Scientist: The target is a nucleotide kinase from a Clostridia bacterium: MKNIFLTGNKQVGKSTLINRVLEDFPIIIHGFRTLPHYDQEMVTGFLMESLRPSITYRNKPYIGRQLEDGRWISVPRTFEEFGTGILLDCIESKPDLILMDELGFFETHAPLFQETVLKCLSSTLPVLGVIKAVSNPFLDTIRSRDDLLILSVDPQNRESRYPQLVQILQEVLA

The starting design is a 72-residue minibinder: GAEDLTDEELEARYKEVKELYLEVLARYQQLQFDPKVTEESPEYIAVKARLAEVEKEKTALWIEKIRRKAAQ

Modelled complex:
């Protein structure tokens, strides 16, 4: 009963909301987040960033890249190697909270990462994350869990979610 | 409210509301990816309102389950 995920159609400020909420909690947070990669003010890819700086990756940690023809490709190896390493470290180091920002379709071909996500969700450690509004077997398995709360975020409810999420985290971390 | 339910009633209601939530969420997501659907589409507006209603009840039940587990 310690897993909370935000979901929504687009980048409606879910990561911004999470970052603002977490600033109110003086706790140890590990895990990963997704950062846009810019080329001349255009988003051309997404990178995985570890919240624990000592956990590093040998390659530039792309999880998705835009090709010149506009198509997007995933980079499952980054999830399988870097993402898995981050989450296994969470299980060992036992932070106060695990951040998973974001679970989407890029990790479809990363089975060890998927297994490790499920292991974290089944642990005693609280998880806060973002789950993309996409239907696939992995994400559907997560959404169906009894120990998980999903909150939708859209432009109409975004401001009210801040105090609500603070209250929910106070209950989970207590 | 949720705090007035017995443990058995709370568990049964939570499972019921969770199933409803997942059904409504799936419809909401389908509409988000339909290119004929806009923010002004009546069914999209209705589904968002329904999702908000079910989320409110699901969240209240979920919090009560946490509080009871913490009291054990």
């Amino acid at each position: 009963m310690k897993n909370i995920f935000l979901t929504g159609n687009k980048q409606v400020g879910k990561s911004t909301l999470i970052n603002r909420v977490l600033e109110d909690f003086p706790i140890i947070i590990h895990g990963f987040r997704t950062l846009p990669h810019y080329d001349q003010e255009m988003v051309t890819g997404f990178l995985m960033e570890s919240l624990r700086p000592s956990i590093t990756y040998r390659n530039k940690p792309y999880i998705g890249r835009q090709l010149e023809d506009g198509r997007w490709i995933s980079v499952p190896r980054t999830f399988e190697e870097f993402g898995t390493g981050i989450l296994l470290d969470c299980i060992e180091s036992k932070p106060d909270l695990i951040l998973m920002d974001e679970l989407g379709f890029f990790e479809t071909h990363a089975p060890l990462f998927q297994e490790t996500v499920l292991k974290c969700l089944s642990s005693t450690l609280p998880v806060l994350g973002v789950i993309k509004a996409v239907s696939n077997p992995f994400l559907d398995t997560i959404r169906s869990r009894d120990d998980l709360l999903i909150l939708s975020v859209d432009p109409q409810n975004r401001e009210s979610r801040y105090p609500q999420l603070v209250q929910i985290l106070q209950e989970v971390l207590a | 409210g949720a705090e007035d339910l017995t443990d058995e009633e709370l568990e049964a209601r939570y499972k019921e509301v969770k199933e409803l939530y997942l059904e409504v969420l799936a419809r909401y997501q389908q509409l988000q990816f339909d290119p004929k659907v806009t923010e002004e589409s009546p069914e999209y507006i209705a589904v968002k309102a329904r999702l908000a209603e079910v989320e409110k009840e699901k969240t209240a039940l979920w919090i009560e389950k946490i509080r009871r587990k913490a009291a054990q």

Where do they meet?

Colleague: Every structure and binding outcome here is computed rather than measured. On the binder's first helix, Y14, K18 and L22 meet the target's R143 to D146 stretch, Y21 lies against strand residue I150, and Q29, Q32 and F33 reach the target loops carrying N9 and A133. On the second helix, E55 meets target S152 and R161, T59 rests on target L149, and W62 sits among target M1, I4, L149 and V172.

Scientist: Say we engineer E55→K into the binder. Gain, loss, or no real change in binding?

Colleague: A predicted loss. The glutamate hydrogen-bonds to the backbone and side chain of target S152 and forms a salt bridge with R161. With lysine, the binder cannot be placed reliably. A positive charge probably sits badly beside the arginine.

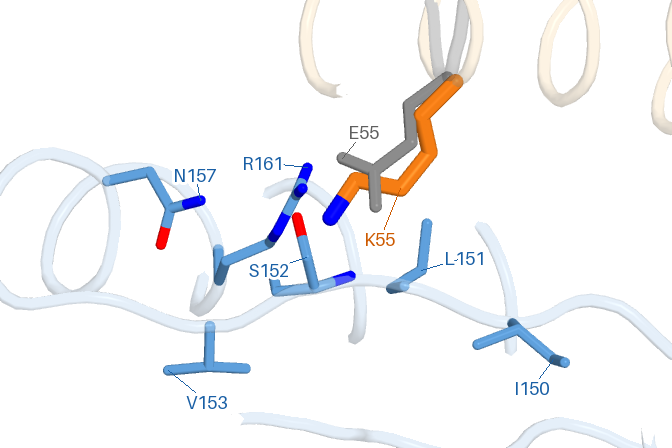
E55→K overlaid on the earlier pose, with the old side chain gray, the new one orange, and target residues, including S152 and R161, blue. Each close-up shows one of several predicted models, with close polar atoms joined by dashes; some don't hold up in repeat predictions, and the text doesn't count them.

Scientist: Does E55→N make this a better binder?

Colleague: No, it is predicted to be a worse one, again with an uncertain binding position. Asparagine is neutral, so repulsion cannot be the whole story. It likely lacks both the reach for target S152 and the charge for R161.

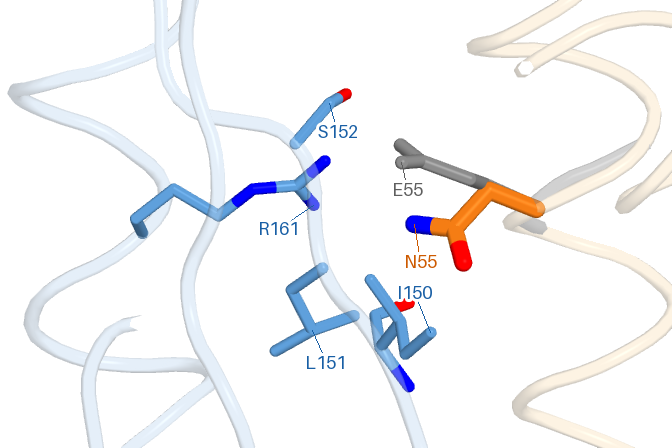
E55→N overlaid on the earlier pose, near target S152 and R161.

Scientist: Evaluate Q32→D: better binder, worse binder, or equivalent?

Colleague: Better, as modelled. On the first helix, glutamine only rests against target N9, whereas aspartate hydrogen-bonds to it. A short carboxylate seems a good partner for that loop's amide. Binder F33 also gains contact with N9, and I66 with target K2, while L22 leaves target S144, and W62 and K65 leave target M1. This becomes the best design so far.

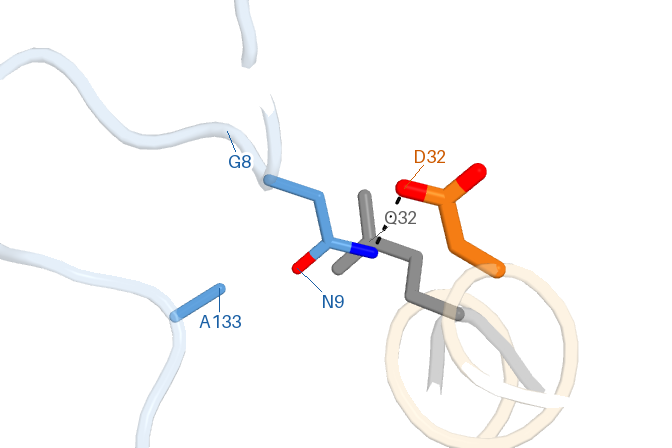
Q32→D beside target G8, N9 and A133.

Scientist: Suppose the next step adds I66→L. Gain, loss, or no real change?

Colleague: A large predicted gain. This second-helix side chain trades target K2 for M1 and E171. Leucine branches farther from the backbone, which may fit better between the target's N-terminus and that helix. Binder W62 regains M1 and hydrogen-bonds to the target's D146 backbone, and L22 returns to S144. Binder Y14 loses its bond to D146, and Y21 its hold on target I150. The best design so far is now Q32→D/I66→L.

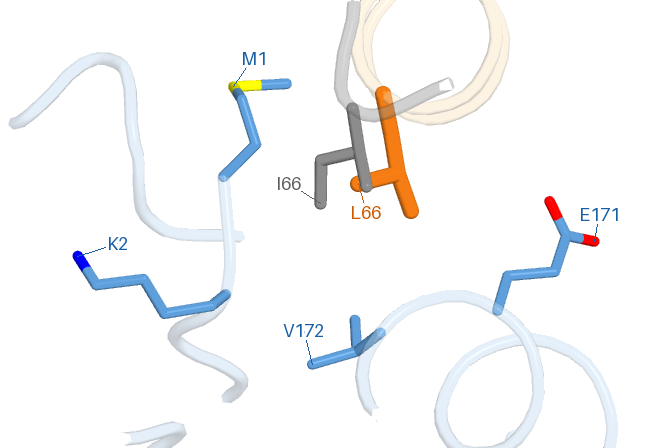
I66→L among target M1, K2, E171 and V172.

Scientist: Does Y14→K improve on that?

Colleague: No, the prediction is far worse. The first-helix tyrosine lies against target D146, while lysine only grazes M1. Binder W62 also loses its contacts with target D146, D147 and L148, although Y21 recovers target I150 and K48 pairs with target D154. The ring may support the packing around W62 in a way a flexible chain cannot.

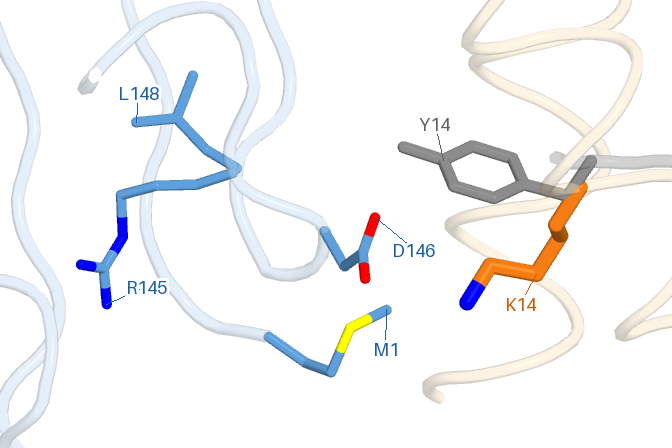
Y14→K near target M1, R145, D146 and L148.

Scientist: How does L66→F compare: better, worse, or equivalent?

Colleague: Worse, by prediction. Phenylalanine keeps target M1 and E171 and adds V172, but binder R67 stops packing against E171. The rigid ring may be too bulky here, even though it touches more of the target.

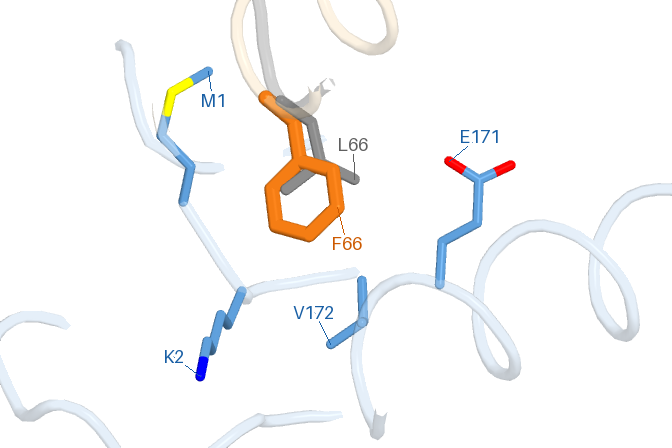
L66→F among target M1, K2, E171 and V172.

Scientist: Say we put E55→N into the best design so far. Gain, loss, or no real change?

Colleague: A large computed loss. The glutamate's links to target S152 and R161 give way to a complex with no dependable arrangement. The replacements at binder positions 32 and 66 apparently cannot make up for those links.

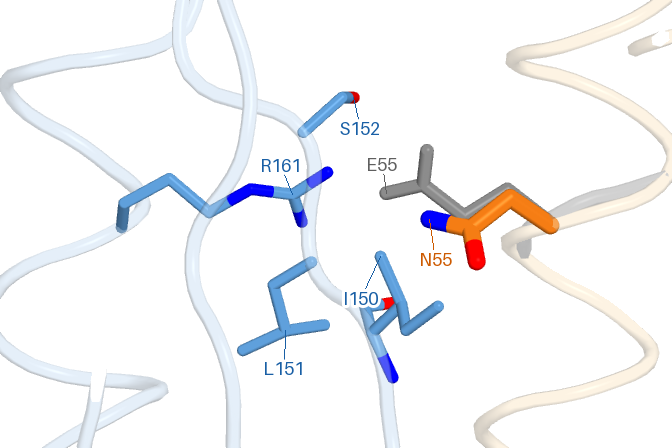
E55→N overlaid on the Q32→D/I66→L pose, near target S152 and R161.

Scientist: Does L66→M make a better binder?

Colleague: No, it is expected to be much worse. Methionine keeps target M1 but swaps E171 for V172. Binder I63 and R67 lose their packing against target I168 and E171, and W62 loses its bond to target D146, while Y14 and Y21 recover their backbone bonds. Leucine's shape may be what seats this part of the binder against the target helix.

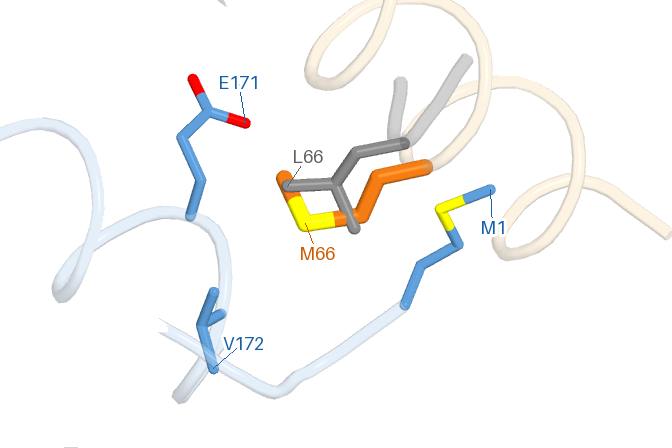
L66→M beside target M1, E171 and V172.

Scientist: Evaluate K69→R: better, worse, or equivalent?

Colleague: Equivalent in the predictions. Near the end of the second helix, either residue lies against target M1. Both are long and positive, so the target probably sees little difference. The lysine stays.

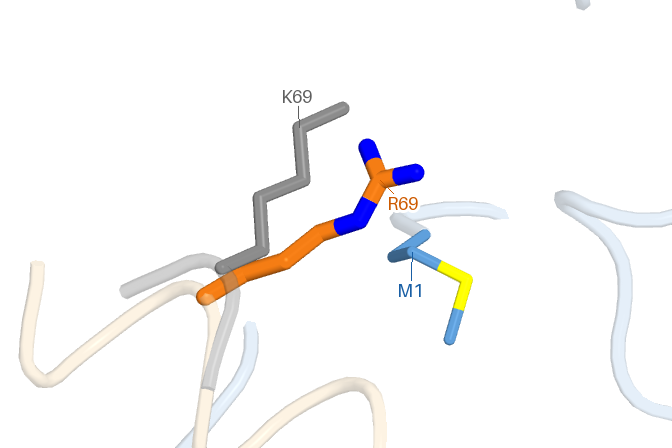
K69→R beside target M1.

Scientist: And if we introduce K65→Y, is that a gain, a loss, or no real change?

Colleague: A large predicted loss. Both residues contact target M1 from the second helix, so that contact doesn't explain it. Elsewhere, binder Y14 and W62 lose contacts with the target's D146 and D147, while Y21 and Q29 gain target I150 and A133. The added ring may unsettle its neighbours at the D146 loop.

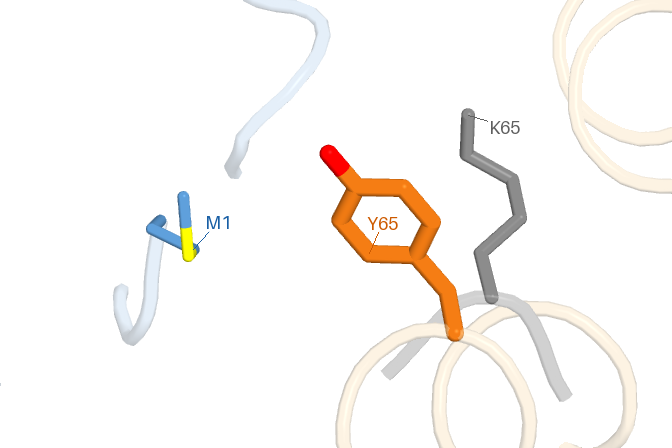
K65→Y beside target M1.

Scientist: Is the binder better with T59→A?

Colleague: No, it is modelled as worse. Alanine still touches target L149, but farther along the second helix, I63 and R67 lose their packing against target I168 and E171, and W62 its bond to target D146. Binder Y14 and Y21 regain their backbone bonds. This resembles the pattern with L66→M, so the smaller side chain may let the helix shift.

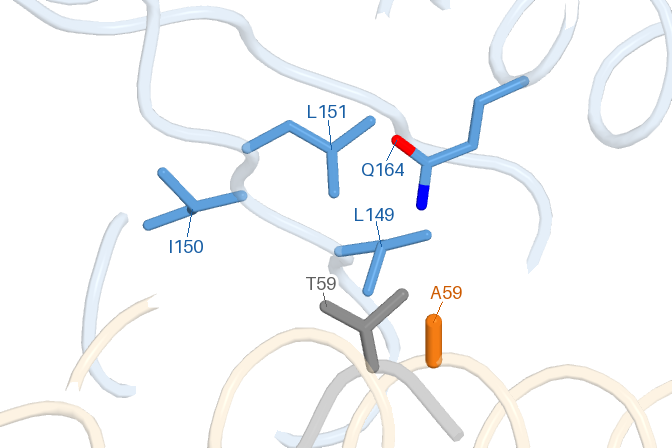
T59→A near target L149, I150, L151 and Q164.

Scientist: Evaluate L22→I: better binder, worse binder, or equivalent?

Colleague: Far worse, as computed. On the first helix, leucine sits against target S144, which isoleucine hardly reaches. Branching next to the backbone probably spoils the fit, and it also suits a helix less well. New contacts from binder Q29, K48 and W62 to target A133, Q156 and V172 do not compensate.

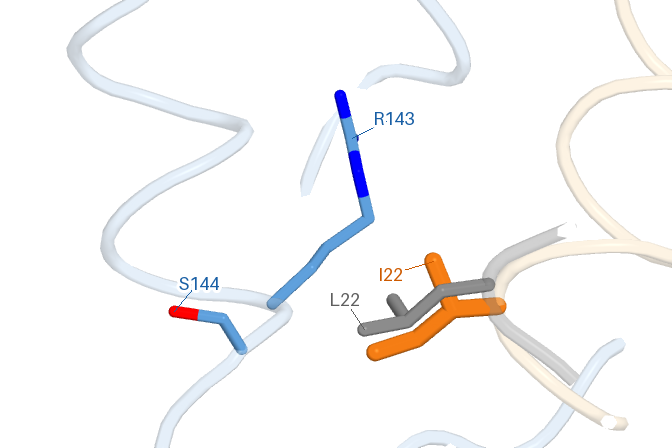
L22→I beside target R143 and S144.

Scientist: Say the replacement is E55→D. Gain, loss, or no real change?

Colleague: A loss in predicted binding, though milder than with asparagine in the same design. Aspartate keeps the salt bridge to target R161 but loses the hydrogen bonds and packing at S152. Binder K18 also moves from target S144 and D146 to the R143 and R145 backbone. Charge seems to do part of the job, with glutamate's extra length needed to reach the strand.

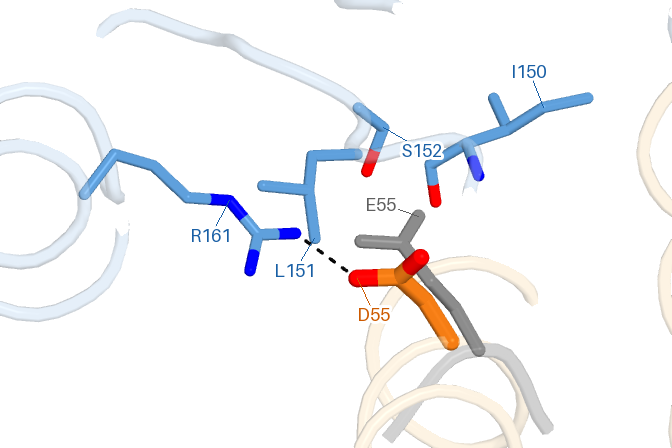
E55→D near target I150, L151, S152 and R161.

Scientist: Does K58→Q make this a better binder?

Colleague: Yes, it is predicted to. The second-helix lysine only brushes target L148, whereas glutamine hydrogen-bonds to the I150 backbone. An amide can both donate and accept, which probably suits exposed strand backbone. Binder Y14 regains its bond to target D146, K18 trades target S144 and D146 for the R143 and R145 backbone, and E55 loses its packing against target S152 but stays hydrogen-bonded to it. This replacement joins the best design so far.

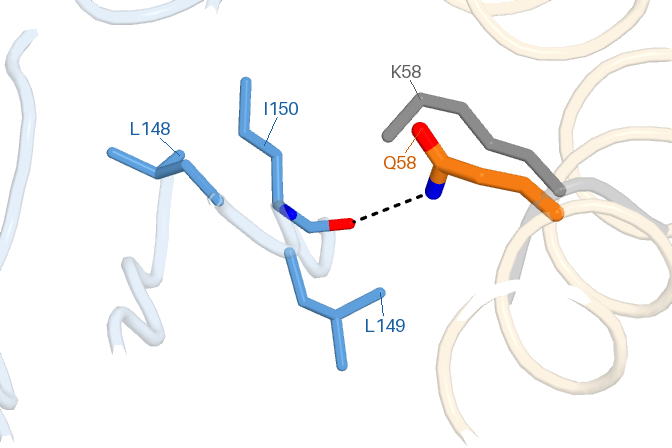
K58→Q beside target L148, L149 and I150.

Scientist: With that in place, evaluate E55→K: better, worse, or equivalent?

Colleague: Far worse in the predictions, with no trustworthy placement of the binder. Lysine presumably repels target R161 and cannot accept hydrogen bonds from S152 as glutamate can, so E55 stays.

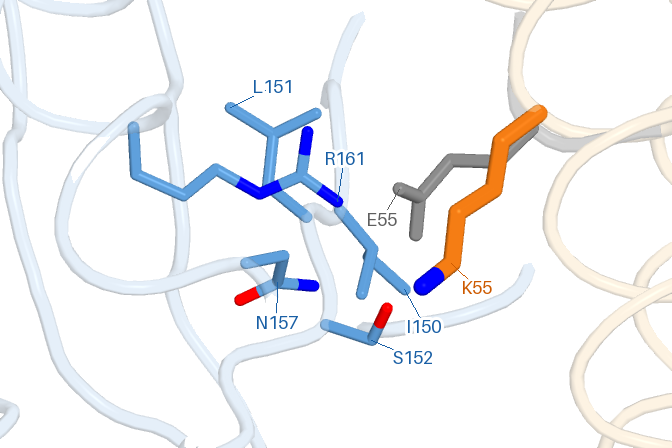
E55→K overlaid on the preceding best design's pose, near target S152, N157 and R161.

Scientist: Which design is best overall?

Colleague: Q32→D/K58→Q/I66→L, which has a confidently modelled interface and is predicted to be far better than the start: GAEDLTDEELEARYKEVKELYLEVLARYQQLDFDPKVTEESPEYIAVKARLAEVEKEQTALWIEKLRRKAAQ

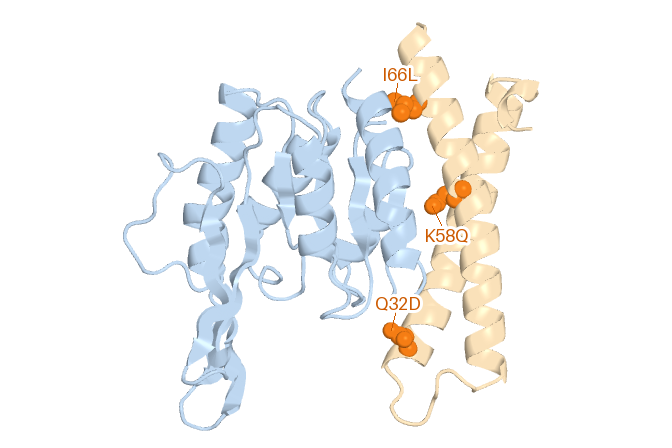
The whole final complex, with the target pale blue, the binder pale orange, and binder D32, Q58 and L66 as orange spheres.

Scientist: So what does this target want from a binder?

Colleague: The predictions favor polar side chains matched to its strand and loops: glutamate at binder position 55 for target S152 and R161, glutamine at 58 for the I150 backbone, and aspartate at 32 for N9. For packing, they favor leucine at 66 against target M1, E171 and V172, leucine at 22 against R143 and S144, tyrosine at 14 against D146, and threonine over alanine at 59 against L149. Binder W62 sits among hydrophobic target residues, though no step tests it directly, and position 69 takes lysine or arginine equally well.

They disfavor shortening the side chain at 55 or removing its negative charge, placing an aromatic ring at 65 or 66, and putting lysine at 14. Even conservative replacements, such as isoleucine at 22 or methionine at 66, carry a large predicted cost, which suggests that shape matters at these positions as well as hydrophobicity.